The target was an HxlR-type helix-turn-helix protein from Alphaproteobacteria, possibly one domain of a longer chain. The site was a largely hydrophobic helical surface, bordered by acidic side chains and an N-terminal loop.

Target sequence: MSNAGRISNKWTLLVMYSLVQGTKRYTELQRQIKGISPKMLTQVLRNLENDQLVCRKVYPVVPPMVEYSFTPLGKSIAEPLVELCIWAEEHDKMLRAAWQLK

Starting binder, 89 residues: MSPEEREEARRELTAELQALARRLLRRAFAEYRAEFLEKLAKASGEEAERLRREAAAAREVIKRYYGETPPPAIKEVLEEVIDEFAPPQ

Predicted starting complex, target first:
């Protein structure tokens, strides 16, 4: 996906929403984010890691366990975005009426 | 809804959104700013320069995530408060 779609991409916001709750394994993210493909989940996580918002940690166990968590900057960026999106969903009818949106 | 009622609704929703965004951003980035300043106070020379470059990079990432997606009202709040969170040099 292009960089232009990072934050407006619903998958990015859903990954952020899950990670705001705490450190997650890859499979936990996949389970919690219904409908996300492995390709999309990997791409979102890679983009967040490249922006230094998410840390990836590999534990040397069998089978290997991979965990993802926010960096301090990542948490600070994600928390207001998630809350603002929740607010927008809760006010969807009013927003649509006031701006005459479909 | 009449044009007057619609305009009032837009004004009220915008004010509510801006107040919420201001509160959330100031709270969320206060810890980031405090951590950055704490690290900078312990740093010298090349480490201090690295930390300042990281803050500049962080500022650009913040602008990208908030500037590309939120409604104009959120962008206005961000521009108002961003220097509080990730000061320019």
């Amino acid at each position: 996906m292009s960089n232009a779609g990072r934050i407006s991409n619903k998958w990015t916001l859903l990954v952020m929403y899950s990670l705001v709750q705490g450190t997650k394994r890859y499979t936990e993210l996949q389970r919690q984010i219904k409908g996300i493909s492995p390709k999309m989940l990997t791409q979102v996580l890679r983009n967040l890691e490249n922006d230094q918002l998410v840390c990836r940690k590999v534990y040397p166990v069998v089978p290997p366990m991979v965990e993802y968590s926010f960096t301090p900057l990542g948490k600070s960026i994600a928390e207001p975005l998630v809350e603002l999106c929740i607010w927008a969903e809760e006010h969807d009818k009013m927003l649509r009426a006031a701006w005459q949106l479909k | 809804m009449s044009p007057e009622e619609r305009e009032e609704a837009r004004r009220e929703l915008t004010a509510e959104l801006q107040a919420l965004a201001r509160r959330l951003l100031r709270r969320a980035f206060a810890e980031y700013r405090a951590e950055f300043l704490e690290k900078l106070a312990k740093a010298s020379g090349e480490e201090a320069e690295r930390l300042r470059r990281e803050a500049a990079a962080a500022r650009e990432v913040i602008k990208r995530y908030y500037g590309e997606t939120p409604p104009p009202a959120i962008k206005e709040v961000l521009e108002e408060v961003i220097d509080e969170f990730a000061p320019p040099q």

The binder's first helix lay along target Pro80, Leu84 and Trp87, while its second covered target Leu73 and Ile77 and reached Asp51. All structures and binding effects here came from computation, not experiment. Each mutant was built on, and compared with, the baseline, meaning the best design up to that point.

## Mutant 1: position 57

Changing binder alanine 57 to glutamine was predicted to make binding worse. Neither side chain at this second-helix position made steady contact with the target, so the interface offered no explanation. The starting design remained the baseline.

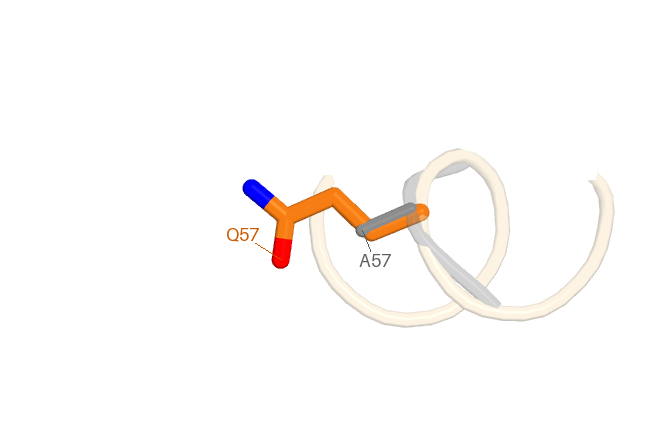
Binder alanine 57 to glutamine, with the old side chain gray, the new one orange, and no target residue (blue in these close-ups) near enough to draw. Here and below, any dashes link polar atoms that lie close in one sampled model; the discussion ignores those that don't recur across predictions.

## Mutant 2: positions 6 and 64

With binder arginine 6 to glutamate and arginine 64 to tyrosine, the design ranked far lower. In the first helix, binder Arg6 had rested against target Ala98 and Gln100; in the second, Arg64 had formed a salt bridge with target Asp51. Tyrosine cannot supply that positive charge, a plausible cost. However, the mutant could not be placed reliably on the target, and neither substitution could be blamed individually.

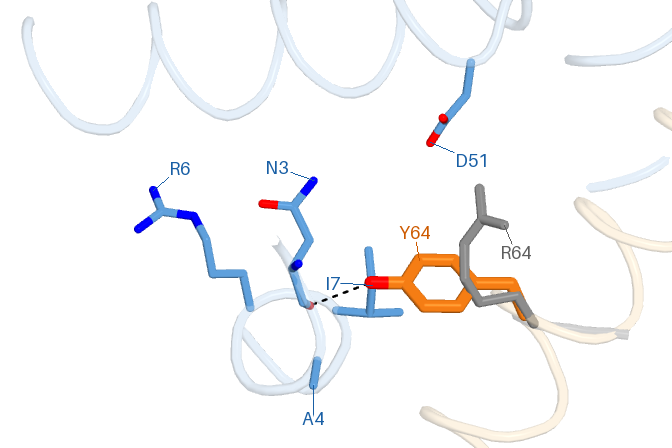
Binder arginine 64 to tyrosine, beside target Arg6, Ile7 and Asp51.

## Mutant 3: positions 13 and 86

Binder leucine 13 to valine, paired with alanine 86 to phenylalanine, outperformed the baseline in silico. The smaller valine in the first helix kept leucine's contacts with target Trp87 and Leu95 but gave up Met94 and Trp99. Loop position 86 had no steady target contact before or after. Further along, binder Tyr32 gained contact with target Pro72.

These shifts did not clearly explain the gain or show which substitution produced it. Both were carried into the new baseline.

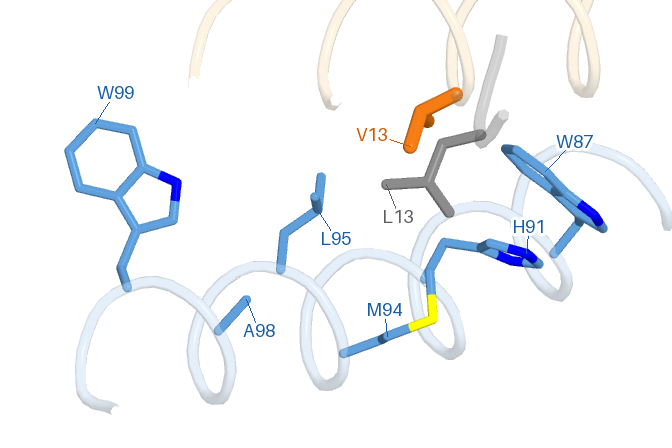
Binder leucine 13 to valine, among target Trp87, Met94, Leu95 and Trp99.

## Mutant 4: position 69

Predicted binding improved with binder threonine 69 to valine. Threonine, in the loop after the second helix, had packed against target Leu81, whereas valine only grazed Leu81 and Ile7. Extra packing was therefore an unlikely cause, though replacing a hydroxyl with a methyl group may have suited these nonpolar neighbors. Binder Val61 also shifted from target Leu53 to Leu73. This mutant became the baseline.

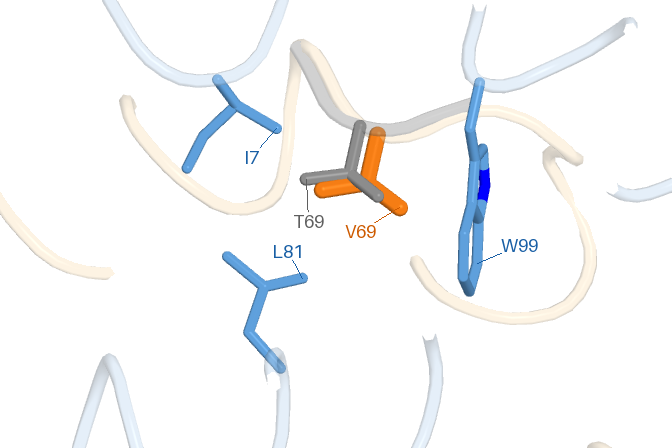
Binder threonine 69 to valine, near target Ile7, Leu81 and Trp99.

## Mutant 5: positions 25 and 61

Combining binder leucine 25 to phenylalanine with valine 61 to threonine left predicted binding essentially unchanged. Phenylalanine in the first helix still met target Pro80, and threonine, shaped much like valine, still met target Leu73 from the second. Both positions appeared to have some latitude, but the pair was not kept.

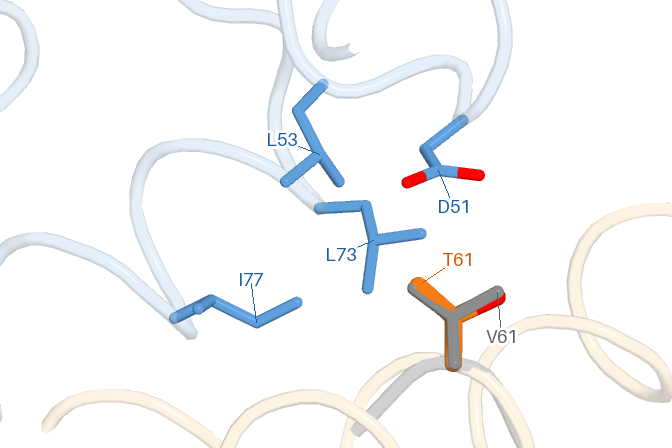
Binder valine 61 to threonine, with target Leu53, Leu73 and Ile77.

## Mutant 6: positions 17 and 68

The pairing of binder leucine 17 to glycine and glutamate 68 to methionine was computed to be unfavorable. Leu17 had packed against target Trp87, while glycine, which has no side chain and tends to destabilize helices, only brushed Trp87 and Leu84. At the end of the second helix, methionine traded Glu68's salt bridge with target Arg6 for contacts with target Asn9 and Thr12. Either loss could have accounted for the drop.

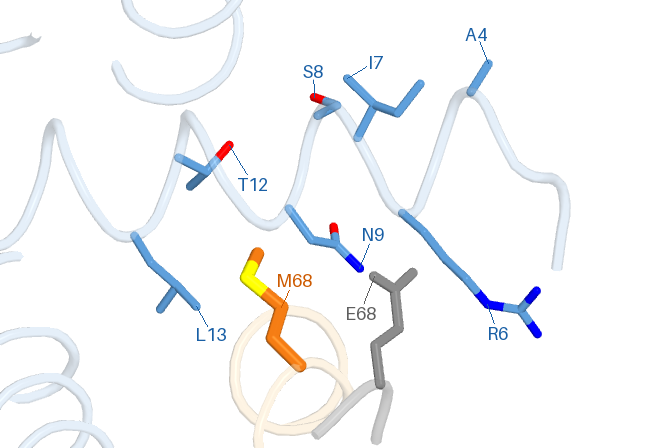
Binder glutamate 68 to methionine, near target Arg6, Asn9 and Thr12.

## Mutant 7: position 88

Binder proline 88 to arginine ranked lower than the baseline. This position in the C-terminal tail had no steady target contact in either form, and small shifts elsewhere gave no clear reason for the result.

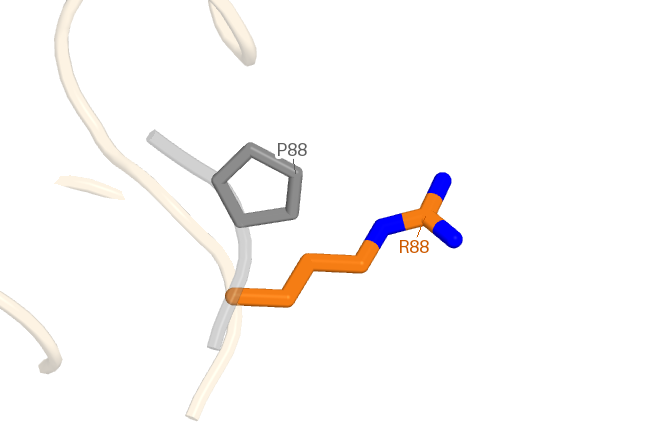
Binder proline 88 to arginine, with no target residue close enough to show.

## Mutant 8: position 31

The mutant with binder glutamate 31 to lysine was predicted to bind worse. Glu31, in the first helix, had sat close to the like-charged target Glu79, so a reversal might have been expected to help. Lysine, though, formed no salt bridge or other steady target contact. Removing the apparent repulsion was not enough, and the contacts left the decline unexplained.

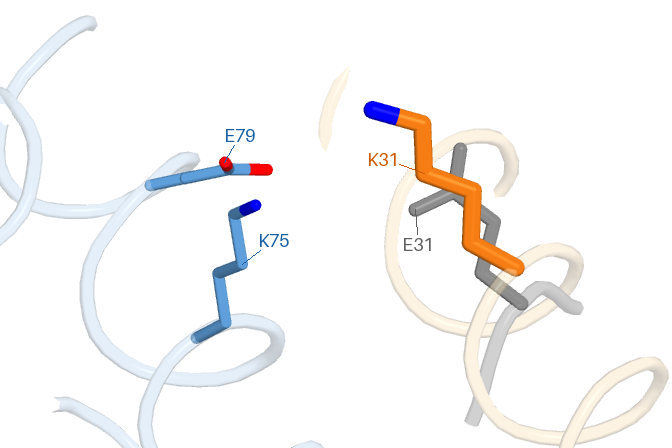
Binder glutamate 31 to lysine, near target Lys75 and Glu79.

## Mutant 9: position 73

Substituting binder alanine 73 to glutamate reduced predicted binding. Neither residue at this third-helix position engaged the target steadily, leaving no direct explanation. Binder Val61 moved back from target Leu73 to Leu53, but a shift in such a mobile contact was weak evidence of a cause.

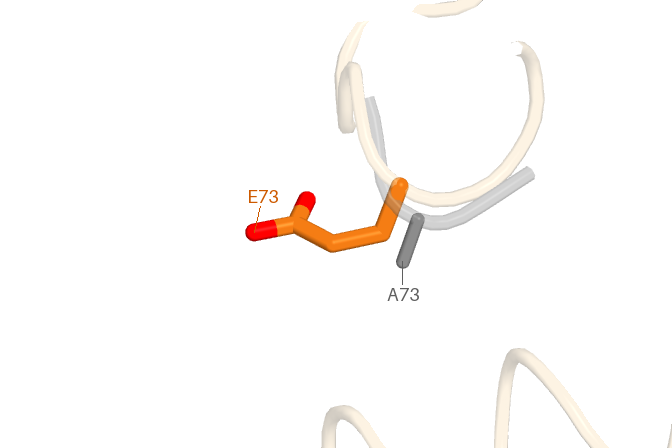
Binder alanine 73 to glutamate, with no target residue within drawing range.

## Mutant 10: position 32

Binder tyrosine 32 to phenylalanine underperformed by a wide margin in silico. From the first helix, tyrosine had covered target Pro72 and Leu73. Phenylalanine kept only Leu73, and binder Glu35 also lost Pro72. The two rings differ by just a hydroxyl, which may have helped seat this part of the helix, although no hydrogen bond from it to the target was seen.

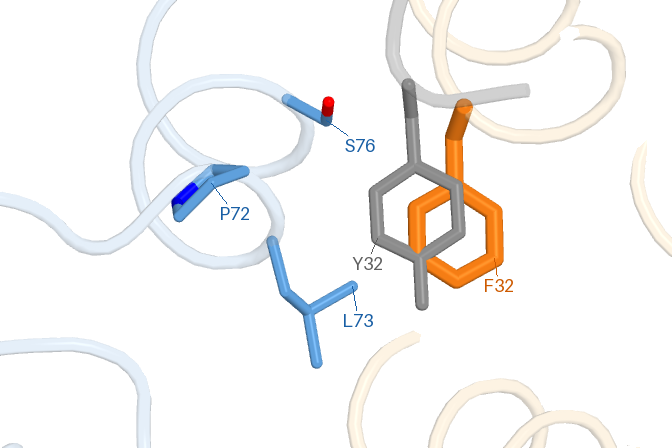
Binder tyrosine 32 to phenylalanine, against target Pro72, Leu73 and Ser76.

## Mutant 11: positions 20 and 24

Predicted binding fell sharply with binder leucine 20 to methionine plus leucine 24 to arginine. These leucines, a turn apart on the first helix, had both packed against target Leu84. Methionine retained only target Trp87. Arginine formed a salt bridge with target Glu83 but lost the packing against Pro80 and Leu84. An ion pair was probably poor compensation for that hydrophobic cover, though each substitution's share remained unknown.

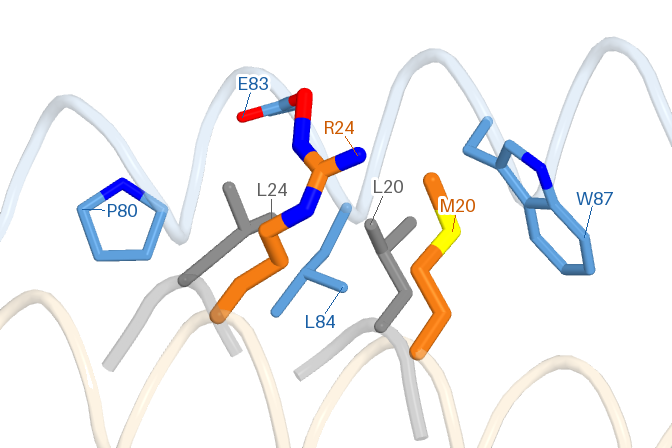
Binder leucine 20 to methionine and leucine 24 to arginine, facing target Pro80, Glu83, Leu84 and Trp87.

## Mutant 12: position 28

Changing binder alanine 28 to tyrosine was computed to be strongly unfavorable. Alanine had tucked against target Ser76 and Pro80. Tyrosine kept Pro80, reached Glu79 and hydrogen-bonded to Glu83, but it lost Ser76, and binder Glu35 came away from target Pro72. The likely lesson was that a small side chain let the first helix sit close, and new contacts could not make up for bulk.

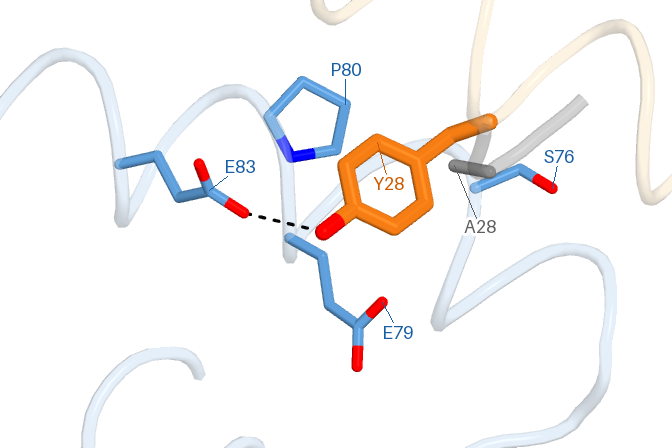
Binder alanine 28 to tyrosine, with target Ser76, Glu79, Pro80 and Glu83.

## Mutant 13: position 65

With binder tyrosine 65 to phenylalanine, the design was predicted to bind worse. The second-helix ring still lay among target Arg6, Ile7, Met16, Leu53 and Ile77. Without the hydroxyl, however, it lost the hydrogen bond to target Asp51 and its packing against Asp51 and Leu48. This pocket seemed to favor an aromatic ring with a polar tip.

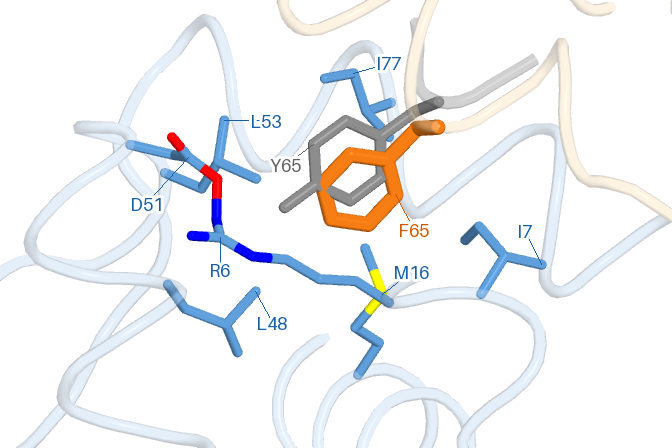
Binder tyrosine 65 to phenylalanine, surrounded by target residues including Met16, Leu48, Asp51 and Ile77.

## Mutant 14: position 24

Binder leucine 24 to phenylalanine ranked far below the baseline. Leucine had fitted among target Pro80, Glu83 and Leu84, but the mutant gave no trustworthy binding arrangement to inspect. Together with the arginine in mutant 11, this suggested that the spot needed leucine's size and shape, and that hydrophobicity alone was insufficient.

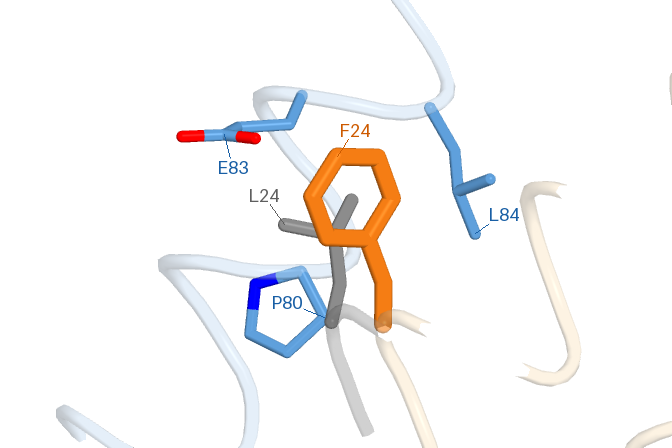
Binder leucine 24 to phenylalanine, beside target Pro80, Glu83 and Leu84.

## Mutant 15: positions 6 and 62

Binder arginine 6 to leucine, together with isoleucine 62 to phenylalanine, greatly reduced predicted binding. Leu6 reached target Trp99, where the baseline arginine had no steady contact. In the second helix, phenylalanine kept target Ile77 but exchanged Leu73 for Ser76, while binder Tyr32 and Glu35 both lost target Pro72. Crowding by the larger ring was a reasonable suspect, but that substitution was not tested alone.

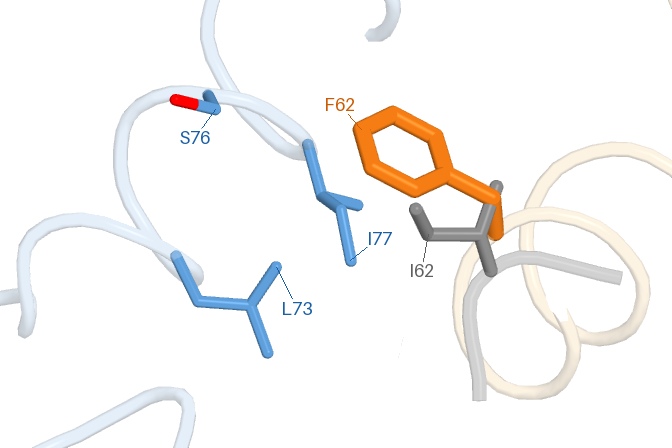
Binder isoleucine 62 to phenylalanine, near target Leu73, Ser76 and Ile77.

## Mutant 16: position 58

The design carrying binder alanine 58 to glutamine was predicted to bind much worse. Alanine's methyl group, on the second helix, had rested directly on target Leu73. The mutant's placement was too uncertain to read contacts from, but a longer, polar side chain probably fitted poorly in that tight, nonpolar space.

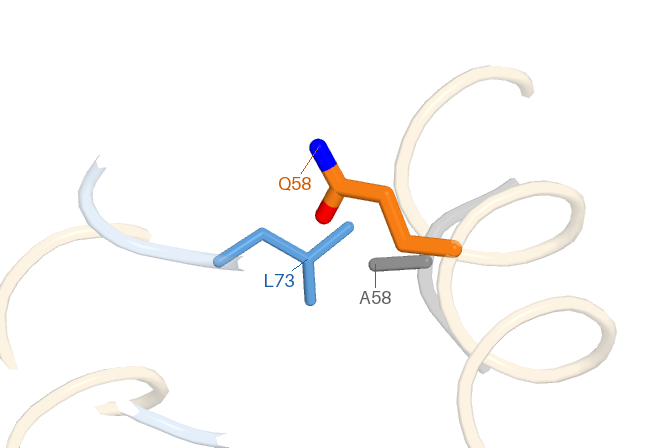
Binder alanine 58 to glutamine, next to target Leu73.

## Mutant 17: positions 25 and 64

Binder leucine 25 to methionine with arginine 64 to lysine ranked about level with the baseline. Methionine made only glancing contact with target Pro80. Lysine preserved the salt bridge to target Asp51 and no longer crowded the like-charged target Arg6, although binder Tyr66 lost its hydrogen bond to the backbone of target Leu81. Either positive side chain appeared workable at position 64. The baseline was retained.

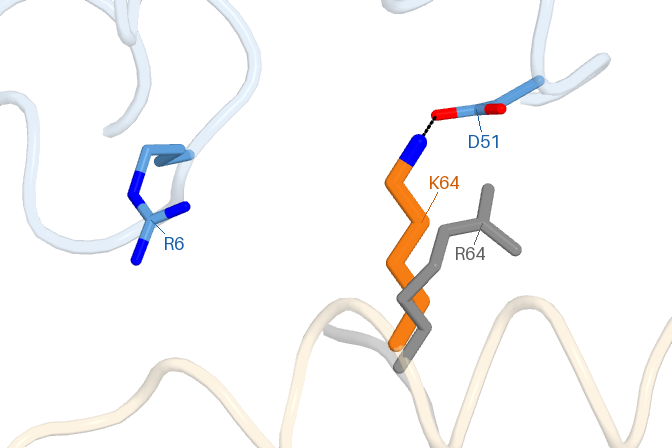
Binder arginine 64 to lysine, with target Arg6 and Asp51.

## The final design

The best design overall was mutant 4, carrying leucine 13 to valine, threonine 69 to valine and alanine 86 to phenylalanine. It ranked far higher than the start, and its interface was modelled with confidence.

Final sequence: MSPEEREEARREVTAELQALARRLLRRAFAEYRAEFLEKLAKASGEEAERLRREAAAAREVIKRYYGEVPPPAIKEVLEEVIDEFFPPQ

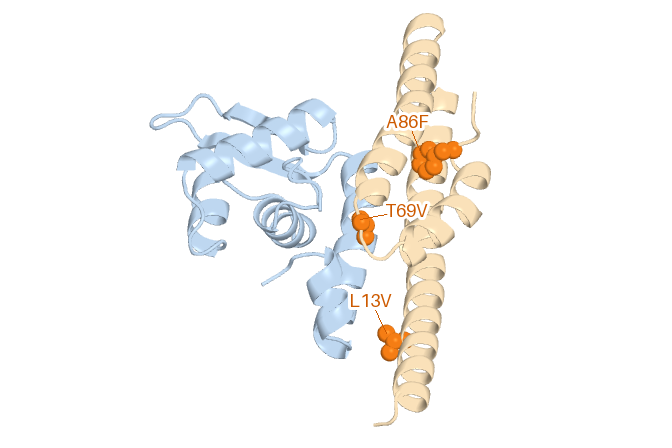
The final complex, with the target pale blue, the binder pale orange and the side chains that differ from the start as orange spheres.

## What this target wanted

The predictions favored a closely fitted nonpolar face. Binder Leu17, Leu20 and Leu24 covered the target ridge from Pro80 to Trp87, and Ile62 lay on target Leu73 and Ile77. Of these, Leu24 had the clearest evidence, since the others were changed only in pairs. Small residues were preferred at binder positions 28 and 58, and tyrosine over phenylalanine at both 32 and 65.

At the edge, the favored designs kept a positive residue at binder position 64 for target Asp51, and Glu68 opposite target Arg6, although both were tested only alongside other substitutions. Valine was preferred to threonine at binder position 69, while positions 25 and 61 appeared more forgiving.

The main things the predictions argued against were adding bulk at tight contacts, removing the hydroxyls of binder Tyr32 and Tyr65, and giving up hydrophobic packing for a new polar interaction.